# Side-chain changes in a minibinder for a SUKH-4 immunity protein

The starting design was a 63-residue helical minibinder that laid its second helix against a SUKH-4 immunity protein from Streptomyces. Every structure and binding outcome here came from computation, not from experiment.

Target sequence: MLFELSREEMISSLGEGAIFVAPAGSLGDAPDDSPSAQVLLSVGIPTGAFQPQKRMDSGRFPLVDDKIDLAGYEAPPGCEAWVVFGWIPQTHLALDPKTGKVHGFSENGGLVQDLHTDISSLAYLAFALHRLLKEFDWSDDEENEEDDFERLAESLDGIRAFVEERDPLPFSGNSVWPAVLDDMAAGMWS

Starting binder: MEKTLEEMKALTKKAAEKVEEERGLTYGEYKNAKSYIAFLVFFGGKQLTEEELIEAIKEELDQ

This is the structural model for those sequences.
Amino acid sequence: MLFELSREEMISSLGEGAIFVAPAGSLGDAPDDSPSAQVLLSVGIPTGAFQPQKRMDSGRFPLVDDKIDLAGYEAPPGCEAWVVFGWIPQTHLALDPKTGKVHGFSENGGLVQDLHTDISSLAYLAFALHRLLKEFDWSDDEENEEDDFERLAESLDGIRAFVEERDPLPFSGNSVWPAVLDDMAAGMWS
Amino acid sequence: MEKTLEEMKALTKKAAEKVEEERGLTYGEYKNAKSYIAFLVFFGGKQLTEEELIEAIKEELDQ
């Protein structure tokens, strides 16, 4: 597991209702003891930025073959068997059960993204972003807003640096995450 | 009908301003509540009414 995650810490910060855990058997015949499976089935993933795939067929996540029209994508061979487990803005998330890697299918099509080495990377980034925004101490003086945004940008840079040291994928040239963090730093969400 | 992102942003701002006025929030309290709820709504792509946004903002403030 690339990132250490504490279910108890995430619940304490965000509440148990904000943490998604997939039902047993939702990965079908895929191994349930991989790092990605352990996060998805046991530790949980913070919701909000991440939206879980809640509709299932026979208790299983849908496959890419069943949910995504591949005609608009440059996708690797074998992606049809990847497991669609959720979504972040404008991007469907699929797990390759053989590698544990998280891929992204942009709603705009194009090159399939390489988003995270495993789901612990996704869960940590989601947790760090939610905790930062929930706990961010905006000053009571509007005149300090420029300083507040500078502090927010520094905190986001710290999260990015921490994640990049451990997983090169989320802030690579083939990922939606750099644009997401840039939008947060620019105040698009405030 | 489904609202655009710009319409959802405007609705979230309007809801936050109503809570600010109703509860007498400081600027920092207003920014904190608005920013976190906007993050949840905009990233999640949620289609919420103004009333649902007001309730979500109030719930966040009451934590």

At one end of helix 2, the binder's F39, F42 and F43 met a hydrophobic target surface that included A49, M184 and W189. In the middle, binder Y36 lay against the target helix carrying H130 and K134. At the other end, binder residues 26 to 28 met an acidic target loop around D140. Helices 1 and 3 and the binder's tail added peripheral contacts.

Each variant was built on the running best and compared with it.

## Y36D and E60Q

Binder Y36 hydrogen-bonded to the target's H130 and packed against H130, L133 and K134, while binder E60 formed a salt bridge with that same lysine. With aspartate and glutamine in their places, the modelled interaction got much weaker.

No reliable binding pose emerged. Trading a large ring for a short, charged side chain plausibly removed important packing, though the effects of the two changes could not be separated.

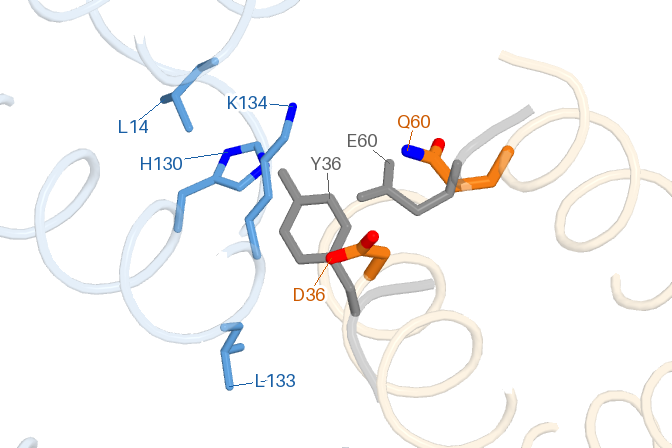
Y36D and E60Q near target H130, L133 and K134, with old side chains in gray, new ones in orange and target residues in blue. Throughout, dashed lines are the polar contacts of just the one model drawn; the discussion ignores those that don't recur across predictions.

## G28Y and Q63W

Aromatic residues replaced binder G28, whose backbone hydrogen-bonded to target D140, and binder Q63, which hydrogen-bonded to target K134. The pair was predicted to be strongly deleterious.

The binder could not be placed with confidence. Glycine may let the start of helix 2 approach the acidic loop more closely than a tyrosine would allow, but the tail change could also have contributed.

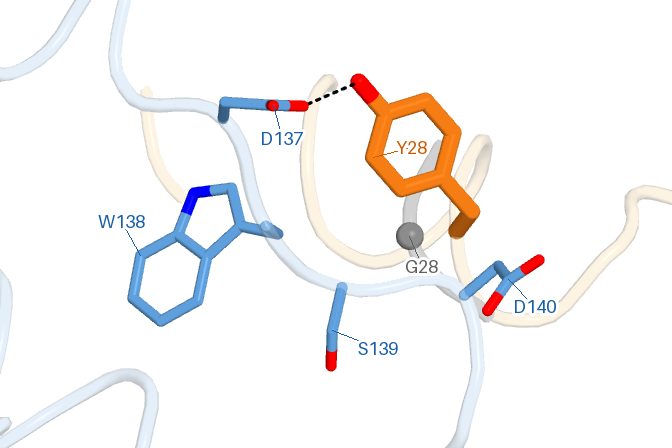
G28Y beside target residues D137 to D140.

## G28W and S35L

This variant put tryptophan at binder G28, next to target D140, and leucine at binder S35, which rested against target W138. The modelled interaction weakened sharply.

The pose was again too uncertain to interpret. Both changes enlarged small residues facing the same target loop, so crowding was a reasonable guess.

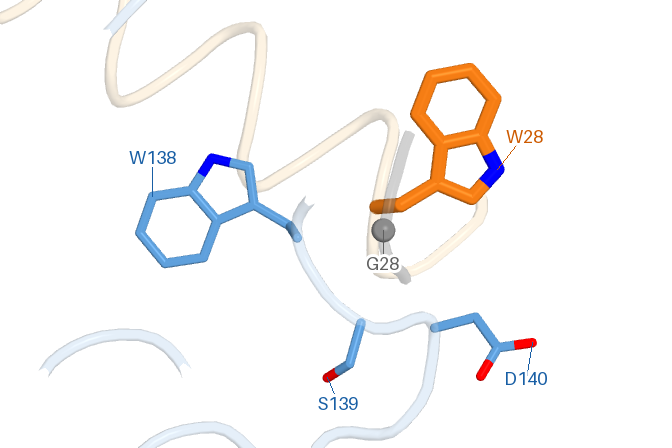
G28W with target W138, S139 and D140.

## K31F and S35W

Binder K31 and S35 both touched the target's W138, and the lysine also made a salt bridge with target E145. Making both aromatic was predicted to be deleterious.

There was no dependable pose to inspect. Phenylalanine cannot form the salt bridge, and tryptophan may have been too large for the space serine occupied.

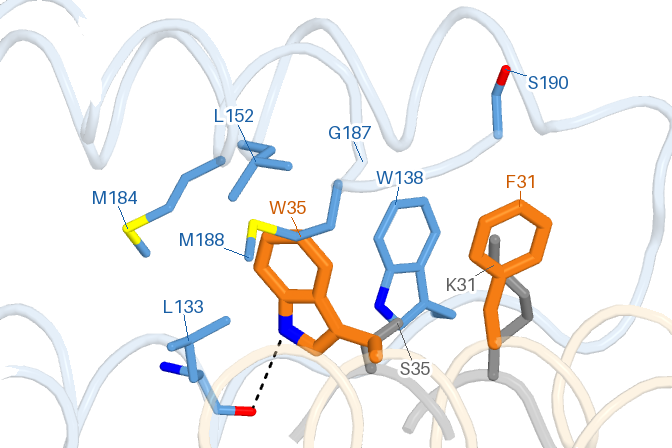
S35W and K31F among target residues including L133, W138, M184 and M188.

## K9F

On helix 1, binder K9 leaned against the target's M188. When it became phenylalanine, the modelled interaction got much stronger, and this variant became the running best.

The new ring packed against target W189, suggesting that this nonpolar patch suited an aromatic group better than a charged one. Helix 2 also gained contacts, with binder K31, S35 and F39 reaching target S190, W189 and G48, respectively. The improvement came despite losing the salt bridge between binder E60 and target K134.

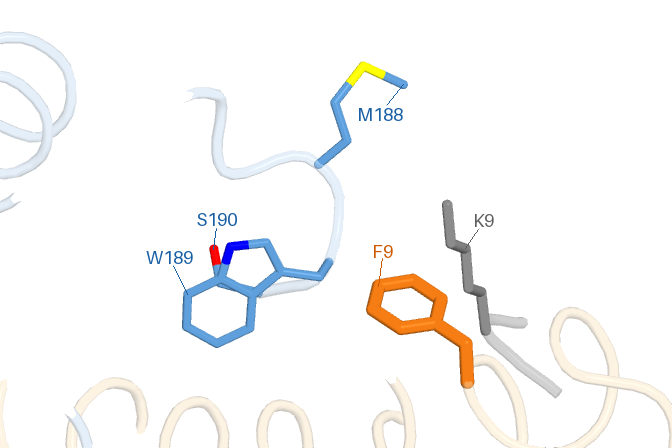
K9F beside target M188, W189 and S190.

## F42I and Q63K

With F9 in place, isoleucine replaced binder F42, which lay against target W189, and lysine replaced binder Q63, a hydrogen-bond partner of target K134. The result was a far weaker modelled interaction.

Neither new residue held a consistent contact, and binder S35 and A38 also came away from target W189. Isoleucine may have lacked the ring's reach, while one lysine near another could have been repelled.

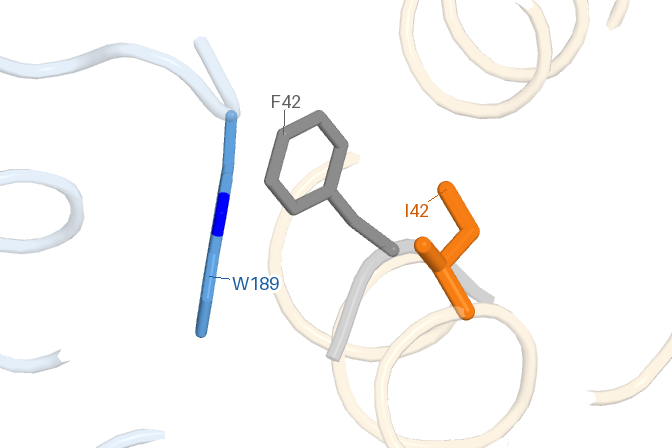
F42I and target W189.

## Y27L and Q63W

Binder Y27 stretched across the target's D140, D141 and E142, and binder Q63 hydrogen-bonded to target K134. Changing them to leucine and tryptophan was predicted to be highly deleterious.

No trustworthy arrangement of the two proteins was found. Leucine offers an acidic loop neither a flat ring nor a hydroxyl, which may have mattered, although the terminal tryptophan remained a suspect too.

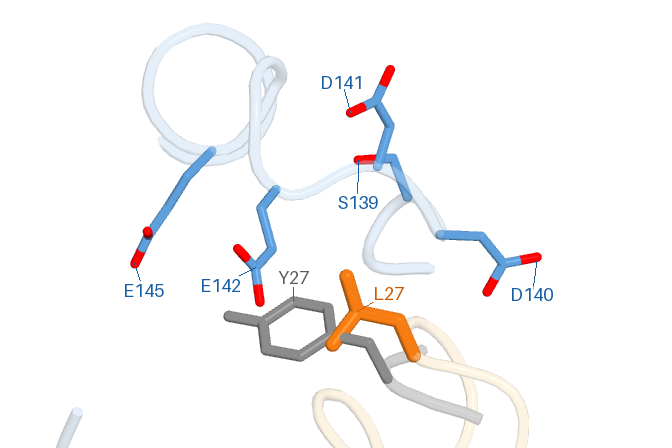
Y27L near target D140, D141, E142 and E145.

## G44Q

At the end of helix 2, binder G44 used its backbone to hydrogen-bond with the target's G48 and Q51. Glutamine here made the modelled interaction weaker.

The new residue packed against target G48, but both backbone hydrogen bonds were gone. Glycine probably permitted a close approach or backbone shape that glutamine could not match.

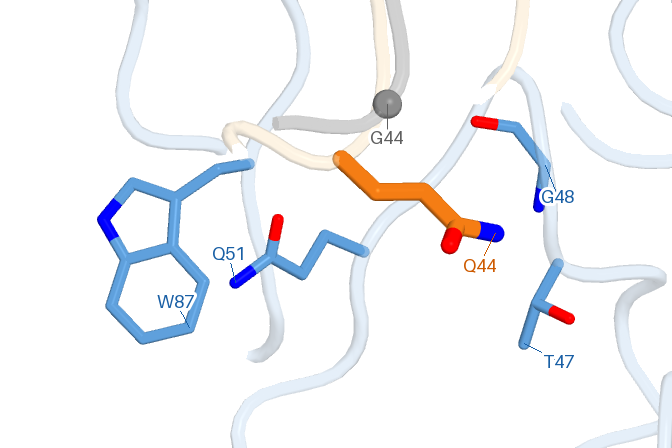
G44Q with target T47, G48, Q51 and W87.

## K34Q and G45N

Binder K34, on helix 2, only grazed target S190, and binder G45, in the following loop, had no lasting contact. Glutamine and asparagine at these positions were predicted to be beneficial, and both joined K9F in the running best.

Q34 hydrogen-bonded to the backbone of target W189, and N45 packed against target W87. Elsewhere, binder Y27 gained a hydrogen bond to target E145, while binder F39 and F42 lost contact with target W189. The two amides seemed to extend the interface at its edges, though neither could be credited alone.

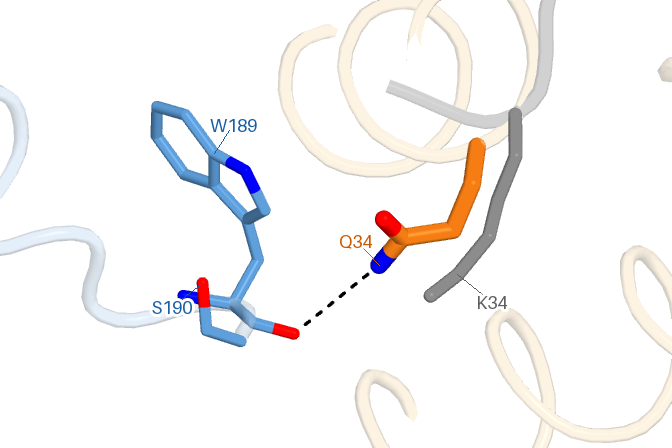
K34Q beside target W189 and S190.

## T26R and E60F

Binder T26, in the loop before helix 2, touched and hydrogen-bonded to target D140. Binder E60, on helix 3, by now only brushed target K134. With arginine and phenylalanine substituted, the modelled interaction grew stronger, and both changes were carried forward.

R26 formed a salt bridge with target D140, whereas F60 remained marginal. Binder N32 also moved its hydrogen bond from the backbone of target W138 to that of K134. A positive charge beside the acidic loop was the likelier explanation, but it was not tested separately.

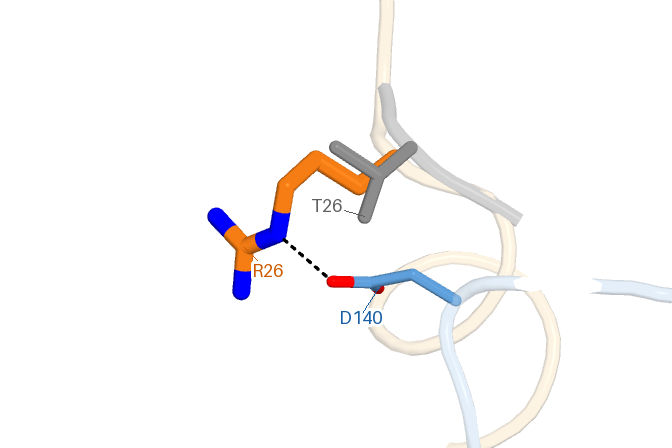
T26R and target D140.

## E29H

Binder E29, early in helix 2, made only glancing contact with target D140. Histidine here was predicted to be neutral, so the running best stayed as it was.

The histidine was just as remote, and this position probably contributed little with either side chain.

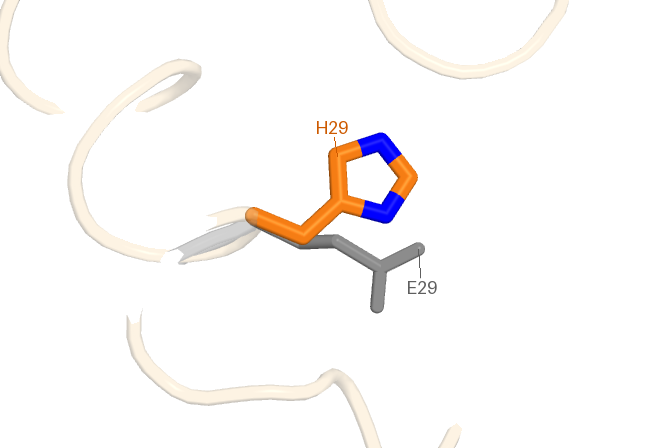
E29H, with no target residue near enough to be drawn.

## F9V and Y36T

Two binder rings gave way to small, branched residues: F9, which covered target M188 and W189, and Y36, which engaged target H130, L133 and K134. The modelled interaction got weaker.

V9 kept only target W189. T36 hydrogen-bonded to the backbone of target L133 and K134 but lost H130, and binder S35 let go of target W138. New hydrogen bonds, here and elsewhere, apparently did not make up for the lost contacts.

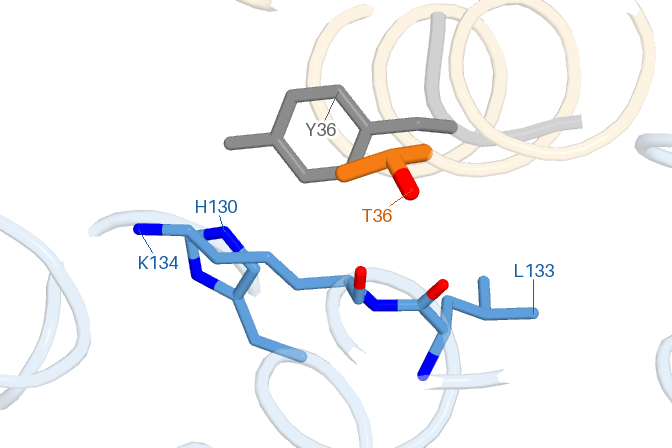
Y36T against target H130, L133 and K134.

## R26V and Y36R

Valine replaced binder R26, the salt-bridge partner of target D140, and arginine replaced binder Y36 over target H130, L133 and K134. Together they were predicted to be strongly deleterious.

Both new side chains scarcely reached the target, and binder G28 lost its backbone hydrogen bond to target D140. Two anchors seemed to loosen at once: valine cannot pair with an acid, and arginine may have been unwelcome beside the target's lysine.

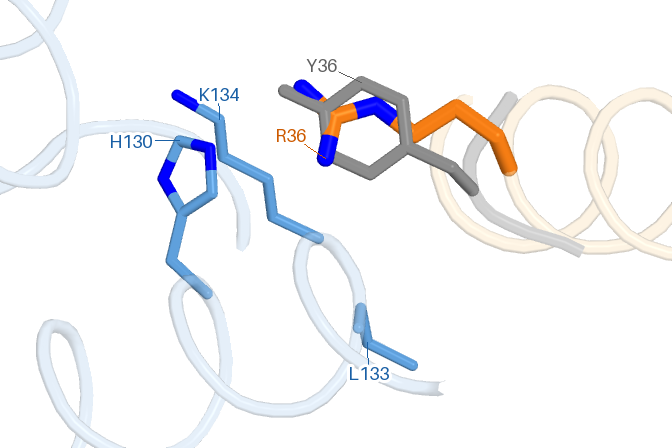
Y36R against target H130, L133 and K134.

## F39I and F43L

Binder F39 packed against the target's G48, A49, L129, H130, L133 and M184, and binder F43 against its A49, P89, W177, V180 and M184. Swapping the rings for isoleucine and leucine left the modelled interaction about as strong as before, and the changes were not kept.

I39 touched target L133, M184 and W189, while L43 touched target G48 and A49. This surface may have needed hydrophobicity more than aromaticity, or new contacts, such as a hydrogen bond from binder N32 to target D137, may have compensated.

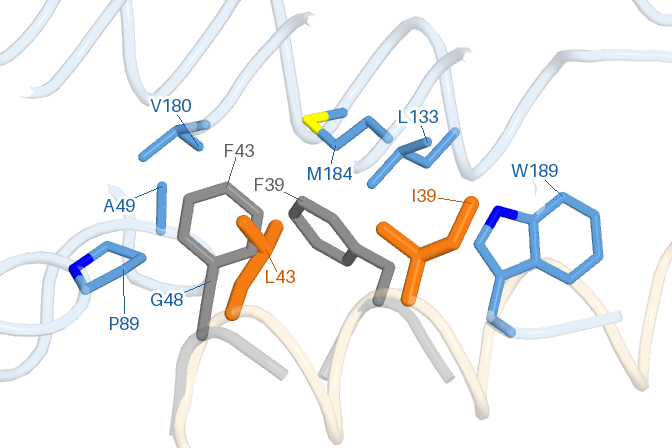
F43L and F39I among target residues including A49, P89, L133, M184 and W189.

## K31R and L40H

Binder K31 lay on target W138 and paired with E145, while binder L40, further along helix 2, skimmed target G48 and H130. The change to arginine and histidine was predicted to be neutral and was not carried forward.

R31 reproduced the lysine's contacts and H40 stayed peripheral, though binder F39 lost touch with target M184. Either long, positive side chain appeared to serve at position 31.

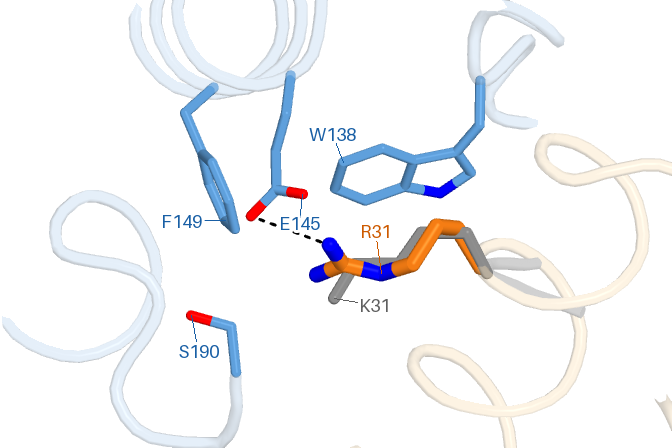
K31R with target W138, E145, F149 and S190.

## The overall best design

The best design carried K9F, T26R, K34Q, G45N and E60F. Its interface was confidently predicted, and its modelled interaction was much stronger than that of the start.

Final binder: MEKTLEEMFALTKKAAEKVEEERGLRYGEYKNAQSYIAFLVFFGNKQLTEEELIEAIKEFLDQ

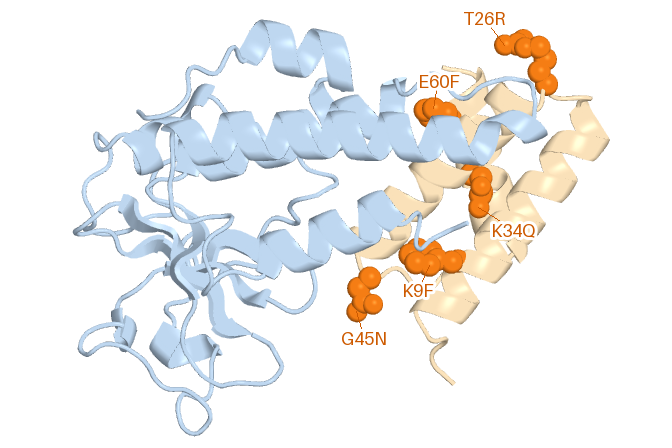
The final complex, with the target in pale blue, the binder in pale orange and side chains that differ from the start as orange spheres.

## What this target wants from a binder

The predictions favored hydrophobic cover for the target's nonpolar surface. Phenylalanine at binder position 9, against target M188 and W189, was the one gain traceable to a single change. Binder positions 39 and 43 accepted aromatic or aliphatic side chains as a pair. The binder's Y36 and F42 looked worth keeping, although they were only replaced alongside other changes.

Around the target's acidic loop, the favored binder had arginine at 26, tyrosine at 27, glycine at 28, lysine or arginine at 31 and a small serine at 35. Amides at binder positions 34 and 45 were jointly favored at the rim, while positions 29, 40 and 60 had little direct contact.

The predictions argued against adding bulk at binder positions 28 and 35, putting a charge at 36, or giving up the backbone hydrogen bonds of binder G44. Every variant that altered binder Q63 also fared much worse. Of these cautions, only the one for G44 rested on an isolated change.